Changing a nanobody against a CopG family transcriptional regulator

The target is a CopG family transcriptional regulator from Neisseriales, or possibly one domain of it: MKPAFQHLATATLFALSTAAWAGPQATLYKSPGCGCCGEHARYLEQQGWQIRQIESNDMSAIKTRYGTAAAPSCHTLVVGKYAIEGHVPVAAIDKLLKQQPKNVKAISAPGMPANSPGMGPYTPGTIDVVAVDAAGKVKPWGKF

The binder starts as this nanobody, numbered sequentially along its chain: EVQLVESGGGLVQAGGSLRLSCVASGIGFLTNYMAWYRQPPGNERDWVATIWGSNTYYADSVKGRFTVSRDNAKNTLYLQMNSLEPEDTATYYCWDLLRRIWGQGTLVTVSS

Modelled complex:
Amino acid sequence: MKPAFQHLATATLFALSTAAWAGPQATLYKSPGCGCCGEHARYLEQQGWQIRQIESNDMSAIKTRYGTAAAPSCHTLVVGKYAIEGHVPVAAIDKLLKQQPKNVKAISAPGMPANSPGMGPYTPGTIDVVAVDAAGKVKPWGKF
Amino acid sequence: EVQLVESGGGLVQAGGSLRLSCVASGIGFLTNYMAWYRQPPGNERDWVATIWGSNTYYADSVKGRFTVSRDNAKNTLYLQMNSLEPEDTATYYCWDLLRRIWGQGTLVTVSS
Repeated sequence: MKPAFQHLATATLFALSTAAWAGPQATLYKSPGCGCCGEHARYLEQQGWQIRQIESNDMSAIKTRYGTAAAPSCHTLVVGKYAIEGHVPVAAIDKLLKQQPKNVKAISAPGMPANSPGMGPYTPGTIDVVAVDAAGKVKPWGKF
Repeated sequence: EVQLVESGGGLVQAGGSLRLSCVASGIGFLTNYMAWYRQPPGNERDWVATIWGSNTYYADSVKGRFTVSRDNAKNTLYLQMNSLEPEDTATYYCWDLLRRIWGQGTLVTVSS
């Protein structure tokens, strides 16, 4: 007795790879006990970022090293060759990482704007972000 | 309307000192986020120092020689400039970063 051949219909499965957004890896430097710095890290992690947090008792040295000292805020985030100073919206960072400008060392949301991510309810389009060059010269980056 | 007014510029010999002041005129106050910039003749404005609350930051070219400070009771921002060099010759401006307003400028000339 020979077994009957079954017709296997080859269904081409369209695997929609849900590529998990492996967001950028970054190091966040902050003073000990900076709660809003941690909230900005959480905001970025919700966007798929991987954040290593490092406490420093000399944030002035960190900001000098990474080129953010002209427009300082509470924390300094390092991603690739760029620094992100303070409560910068992810849209401003995405623009930076996409464009890769050679004449920019950092972008900053100067101070701690109350409506910035990690400070309180974030209002998109209201946060002034500046670019800082290697000489500490500050120019507009946009409103996010 | 708030205006920032610098004073204390002038001619000084190399190695000398000057203290610059910046006050808010009218009914305004200095904010918690102030800076000093300088514009050498024929050049763009360069960052000198920033004060944010009690934190101070300096450009490498002035670190150890210049000190930024604020007297909140007098509503006055200061820049103490010591060990002046001819390369420090510039118009010095105070900058309110939160309001995004510049002062009028005060000229510092350092002769050799």

Every structure here, and every effect on binding, is a computed judgment from a model of the interface rather than a measurement.

We begin with tryptophan in place of Tyr57, in the binder's CDR2, and aspartate in place of Arg100, in CDR3. Predicted affinity falls sharply. In the starting design, Tyr57 lies against the target's Ser60, Lys63, Ala69 and Pro72, while Arg100 forms a salt bridge with the target's Asp128. The variant cannot be placed reliably. A bulkier ring may not fit, and aspartate could repel Asp128, but we cannot separate the two effects. The starting design remains the current lead.

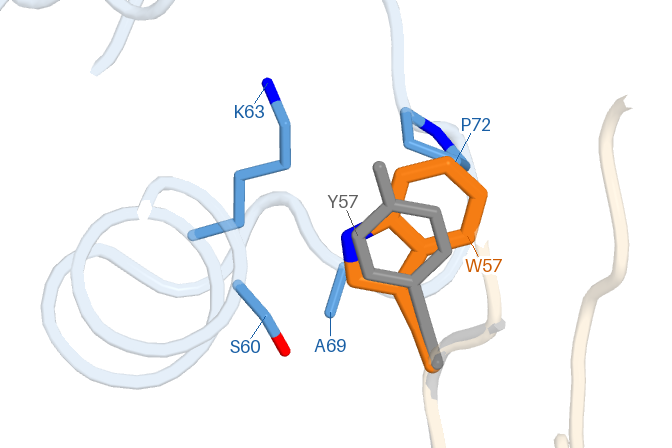
Tryptophan (orange) in place of Tyr57 (gray), overlaid on the earlier pose, with target residues Ser60, Lys63, Ala69 and Pro72 (blue). Dashes in these pictures mark polar contacts in a single prediction; the description keeps to bonds found in a majority of the models.

The next step puts phenylalanine in place of Tyr33, in CDR1, and proline in place of Leu97, in CDR3. This pair is predicted to bind much more weakly. Tyr33 touches the target's Ala71, Pro72, Pro110 and Gly111 and hydrogen-bonds to the backbone of Pro72; Leu97 also leans on Pro110. Phenylalanine lacks the hydroxyl and proline constrains the backbone, but with no trustworthy pose, neither can be singled out.

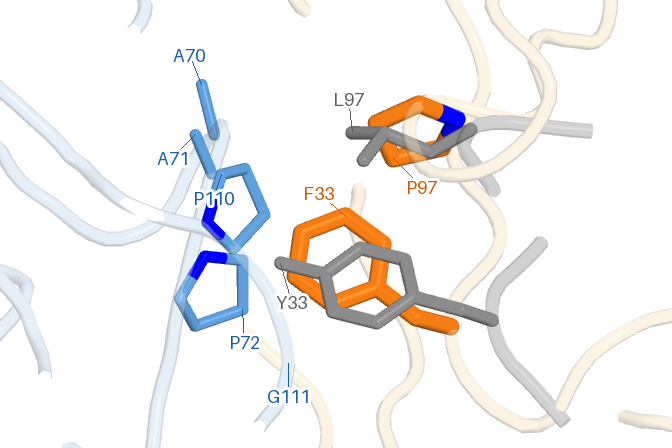
Phenylalanine in place of Tyr33 and proline in place of Leu97, with target Ala71, Pro72, Pro110 and Gly111.

Now take phenylalanine in place of Trp52, in CDR2. Predicted affinity is lower. Tryptophan spreads across two target loops, covering Pro72, Ser73 and Cys74 on one and Gly111 and Met112 on the other. The smaller ring no longer reaches Cys74, and although the binder's Leu98 picks up the target's Pro110, that apparently does not make up for the lost coverage.

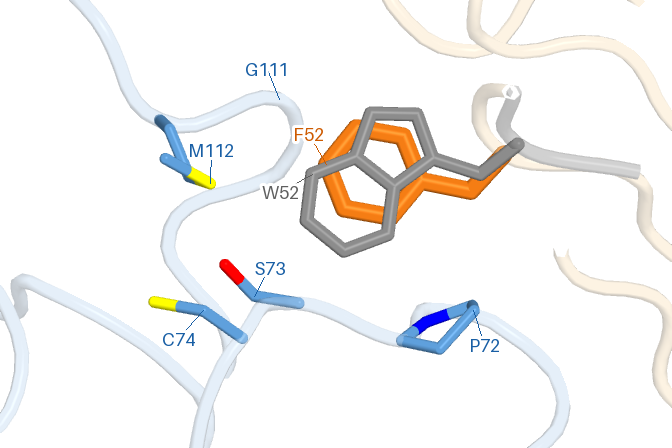
Phenylalanine in place of Trp52, with target Pro72, Ser73, Cys74, Gly111 and Met112.

Next come arginine in place of Tyr57 and threonine in place of Arg100. The calculation strongly disfavors them. No dependable complex emerges, so we can only reason from the old contacts: arginine would bring positive charge near the target's Lys63, and threonine cannot form the salt bridge to Asp128.

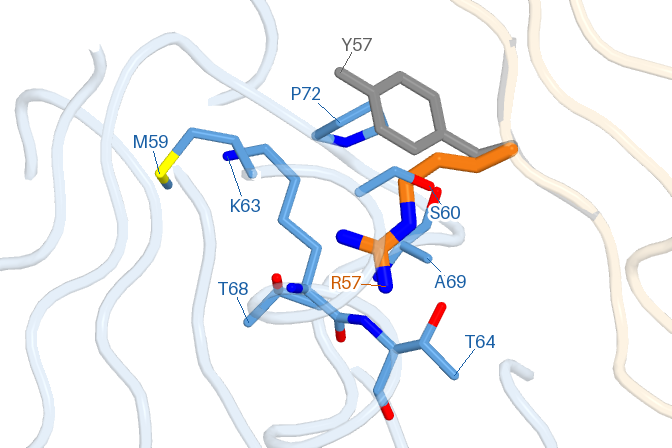
Arginine in place of Tyr57, overlaid on the earlier pose, with target Ser60, Lys63, Ala69 and Pro72.

Staying in CDR2, we try glutamate in place of Thr50 and aspartate in place of Tyr57. These changes are predicted to weaken binding greatly. Thr50 normally hydrogen-bonds to the backbone of the target's Ala70 and rests against Pro72. The variant's position is uncertain, but carboxylates are costly to bury and seem ill suited to an alanine and proline surface, even with Lys63 nearby.

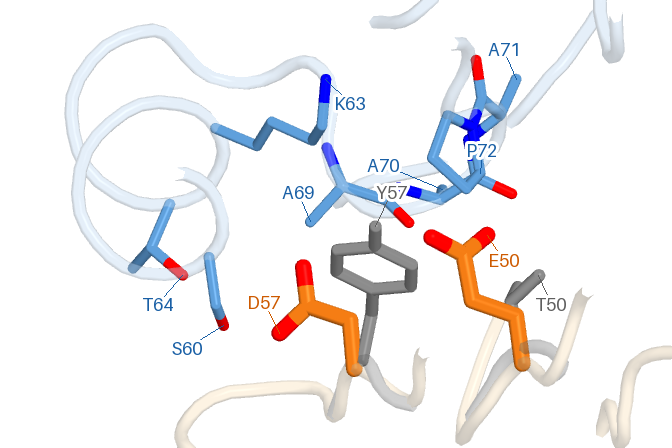
Glutamate in place of Thr50 and aspartate in place of Tyr57, overlaid on the earlier pose, with target Lys63, Ala69, Ala70 and Pro72.

What about phenylalanine in place of Tyr57, with glycine in place of Arg100? Predicted affinity drops steeply, and the model finds no convincing arrangement. Phenylalanine keeps the ring that meets the target's Lys63 and Pro72, losing only the hydroxyl. Glycine, however, leaves no side chain facing Asp128, so this step does not show that the hydroxyl itself is needed.

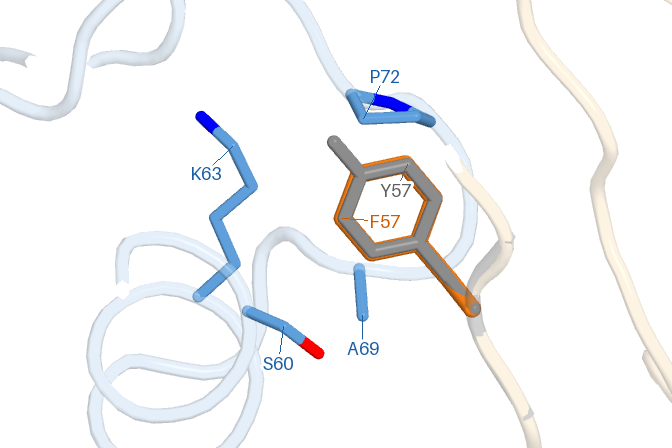
Phenylalanine in place of Tyr57, overlaid on the earlier pose, with target Ser60, Lys63, Ala69 and Pro72.

The following step combines phenylalanine in place of Trp52 with leucine in place of Arg100. Predicted affinity is essentially unchanged, and the starting design stays the lead. Phe52 misses the target's Cys74 and Gly111, and Leu100 gives up the salt bridge without finding a lasting partner. Elsewhere, the binder's Tyr37 gains a hydrogen bond to the backbone of Gly136, its Trp95 meets Val138, and its Leu98 meets Pro110. Since Phe52 alone is disfavored, leucine seems to compensate, perhaps indirectly. The salt bridge looks dispensable.

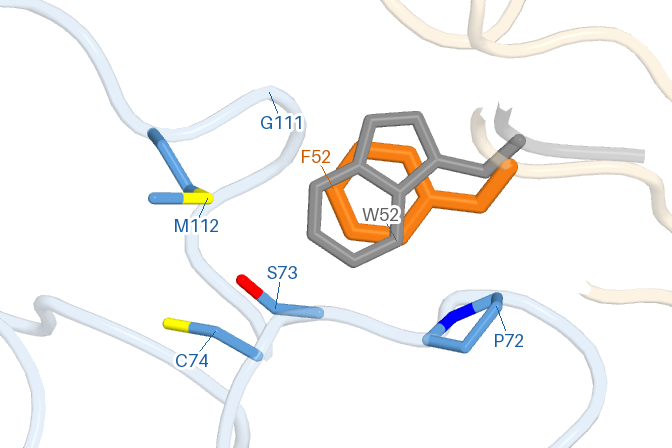
Phenylalanine in place of Trp52, with target Pro72, Ser73, Cys74, Gly111 and Met112.

Now consider tyrosine in place of Trp95, at the base of CDR3. The design is predicted to bind more tightly and becomes the current lead. Neither side chain touches the target consistently here. Nearby, the binder's Thr50 gains contact with the target's Ala70, while Leu97 loses Pro110. The smaller ring may let the nanobody settle differently, though the contacts offer no clear explanation.

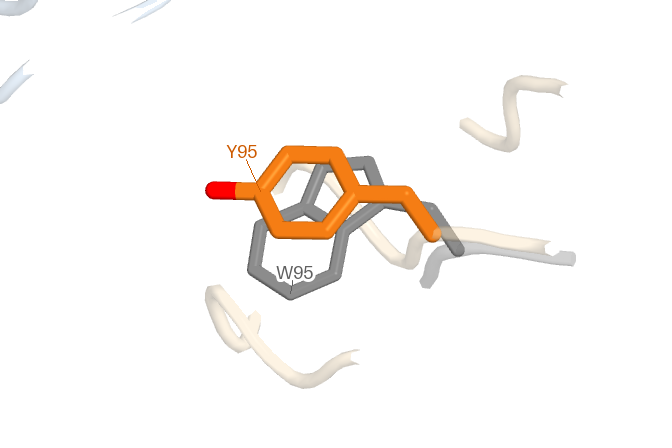
Tyrosine in place of Trp95, with no target residue near enough to show.

With Tyr95 carried forward, we put serine in place of Asn32 and leucine in place of Tyr33, both in CDR1. Predicted affinity rises, and both changes join the lead. Position 32 has no persistent contact before or after. Tyr33 had been hydrogen-bonding to the backbone of the target's Ala71 and Pro72; leucine gives up those bonds, along with the packing on Ala71 and Gly111, and keeps Pro72 and Pro110. A compact, nonpolar side chain may suit those proline rings, although this step cannot divide the credit between the changes.

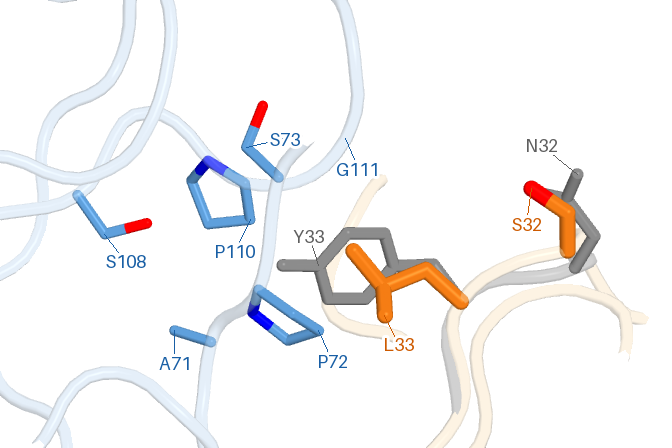
Leucine in place of Tyr33 and serine in place of Asn32, with target Ala71, Pro72, Pro110 and Gly111.

Then we have serine in place of Phe29, in CDR1, and leucine in place of Arg100. The calculation favors this pair, which gives us a new lead. Position 29 stays clear of the target. Leu100 loses the salt bridge but still lies against the target's Asp128 and now reaches Val130, while the binder's framework Tyr37 gains Val138. Nonpolar packing on these strands plausibly outweighs an exposed charge pair, though Ser29 may contribute indirectly.

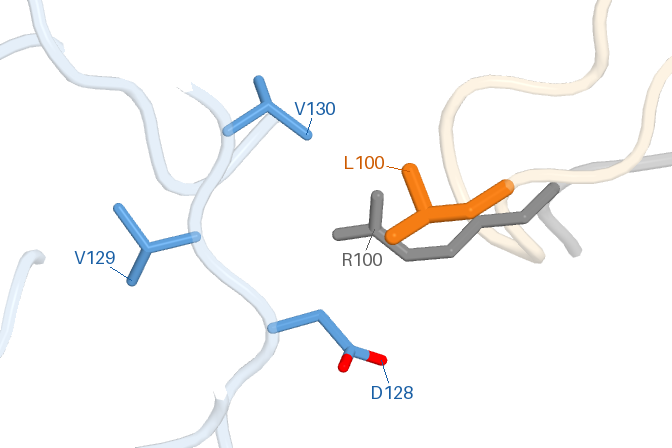
Leucine in place of Arg100, with target Asp128, Val129 and Val130.

On this background, we try tryptophan in place of Tyr95. Predicted affinity falls. By now Tyr95 touches the target's Val138, and tryptophan does too. The losses are elsewhere: the binder's Tyr37 leaves Val138, its Glu44 stops packing against Lys137, and its Leu100 leaves Val130. The larger ring may hold its neighbors away from the target's strands. We keep tyrosine.

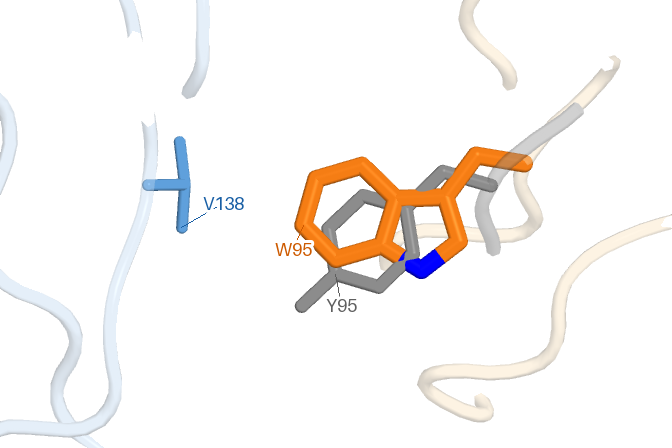
Tryptophan in place of Tyr95, with target Val138.

A little further along CDR3, we put glutamine in place of Leu97. This is predicted to weaken binding severely. In the lead, Leu97 sits against the target's Ala71 and Pro110, and with glutamine there is no reliable docking. Those nonpolar side chains offer an amide nothing to hydrogen-bond with, so this site probably needs hydrophobic bulk, which would also fit the earlier proline variant.

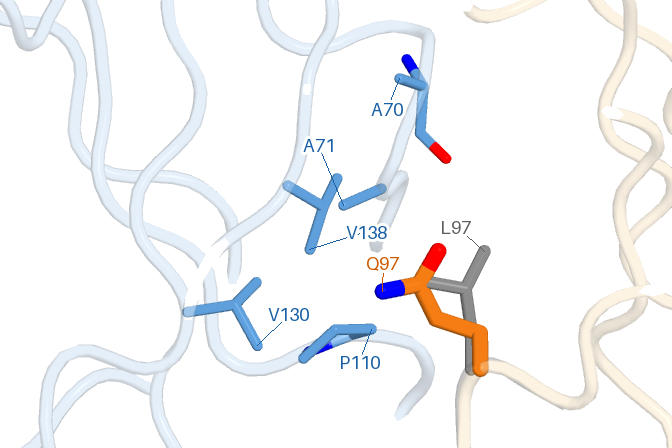
Glutamine in place of Leu97, with target Ala70, Ala71, Pro110, Val130 and Val138.

Back in CDR2, we take valine in place of Thr50 and alanine in place of Tyr57. Predicted affinity is far lower, and the pose is unresolved. Valine resembles threonine in shape but has no hydroxyl to offer the backbone of the target's Ala70. Alanine removes the ring spanning Ser60, Lys63, Ala69 and Pro72. Either loss could be responsible.

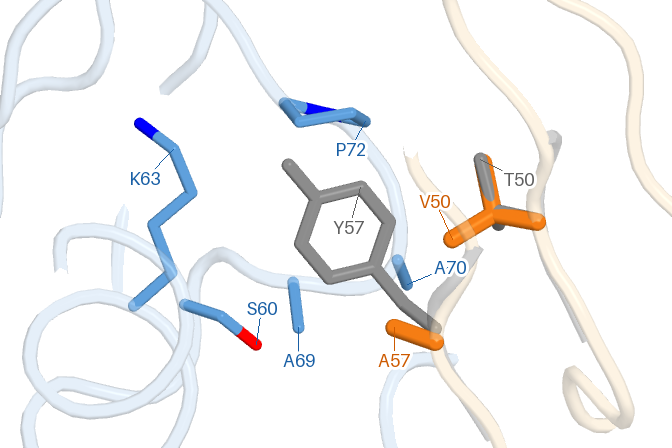
Alanine in place of Tyr57 and valine in place of Thr50, overlaid on the earlier pose, with target Ser60, Lys63, Ala69, Ala70 and Pro72.

Now try tyrosine in place of Leu100. The variant is predicted to bind more weakly. Tyrosine keeps contact with the target's Asp128 and Val130 and even adds a hydrogen bond to the backbone of Asp128. The contacts do not account for the decline; perhaps the large, flat ring fits less comfortably.

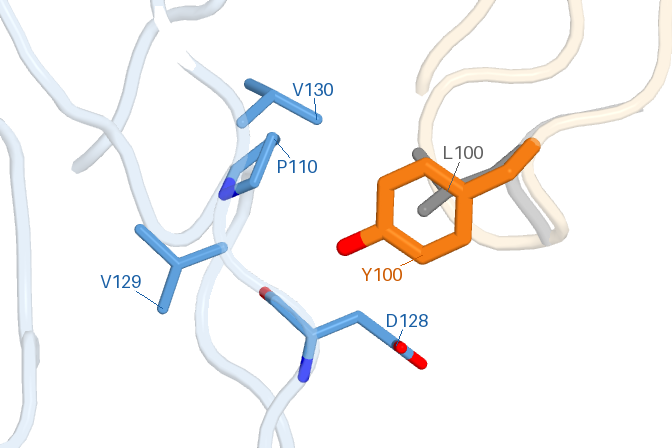
Tyrosine in place of Leu100, with target Pro110, Asp128, Val129 and Val130.

At the same position, we put valine in place of Leu100. The calculation disfavors it. The shorter side chain touches the target's Asp128 but misses Val130, and the binder's Glu44 and Tyr95 lose their packing on Lys137 and Val138, respectively. Being nonpolar is apparently not enough; reach seems to matter as well.

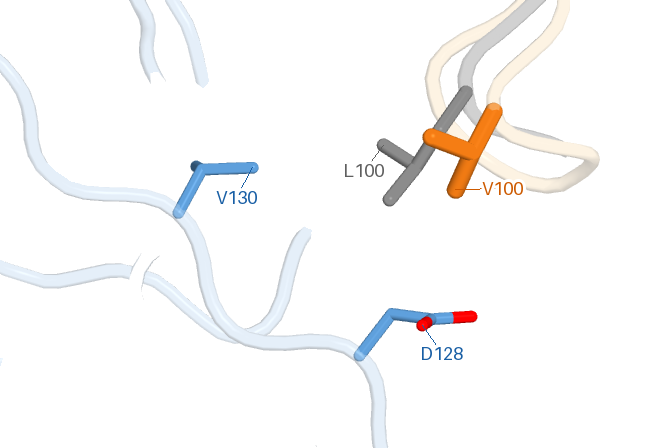
Valine in place of Leu100, with target Asp128 and Val130.

Next we pair tyrosine in place of Leu33 with phenylalanine in place of Trp52. Predicted affinity plunges, and the complex cannot be modelled with any certainty. In the lead, both binder positions meet the target's Pro72, with Leu33 extending to Pro110 and Trp52 to Cys74, Gly111 and Met112. Enlarging one and shrinking the other may upset their shared fit.

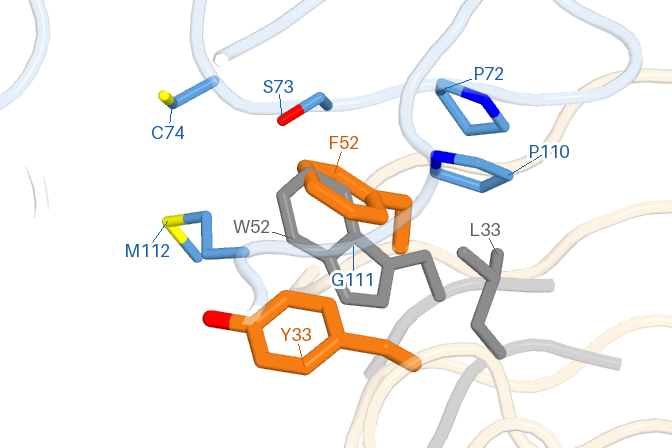
Phenylalanine in place of Trp52 and tyrosine in place of Leu33, with target Pro72, Cys74, Pro110, Gly111 and Met112.

Then we take tyrosine in place of Leu33 by itself. It is predicted to bind far more weakly, so the large drop does not require Phe52. Where leucine touches the target's Pro72 and Pro110, tyrosine holds no lasting contact, and the binder's Thr50 loses its packing on Ala70. Yet tyrosine sat at this interface in the starting design. Its fit presumably depends on the surrounding residues, several of which have since changed.

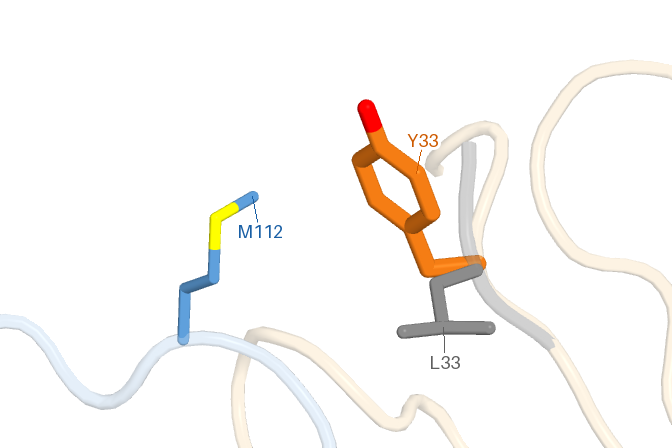
Tyrosine in place of Leu33, with the earlier binder overlaid on the new pose and target Met112 shown.

The best design overall carries Ser29, Ser32, Leu33, Tyr95 and Leu100. Its predicted affinity is far higher than the starting design's, and its interface is modelled with confidence.

Here is its sequence: EVQLVESGGGLVQAGGSLRLSCVASGIGSLTSLMAWYRQPPGNERDWVATIWGSNTYYADSVKGRFTVSRDNAKNTLYLQMNSLEPEDTATYYCYDLLRLIWGQGTLVTVSS

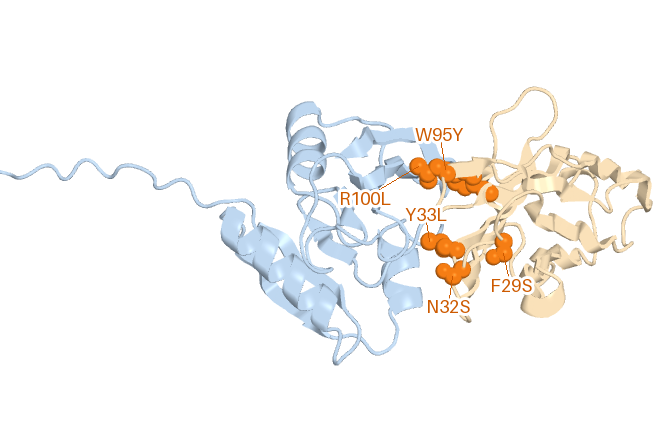
The final complex, with the target in pale blue, the binder in pale orange and the changed side chains as orange spheres.

So what does this target want? The predictions favor close, largely nonpolar packing on its loops around Pro72 and Pro110. On the binder, that means leucines at 33 and 97, and a broad tryptophan at 52 reaching Cys74 and Met112. They also favor keeping Thr50, bonded to the backbone of the target's Ala70, and Tyr57, lying against Ser60 and Lys63, although those two were only ever changed in pairs.

On the target's strands, the predictions favor a binder with leucine at 100, long enough to reach Val130, and tyrosine at 95, beside Val138. The binder's framework completes the modelled interface, though it was never varied: Tyr37 bonds to the backbone of Gly136 and joins Trp102 at Val138, Glu44 meets Lys137, and Trp47 covers Ala69, Ala70 and Gly136.

In this setting, the calculations argue against tyrosine at 33, phenylalanine at 52, tryptophan at 95, glutamine at 97, and valine or tyrosine at 100, and they give no support to charges at 50 or 57. Across this surface, a side chain of fitting size and shape appears to count for more in predicted binding than an extra hydrogen bond or salt bridge.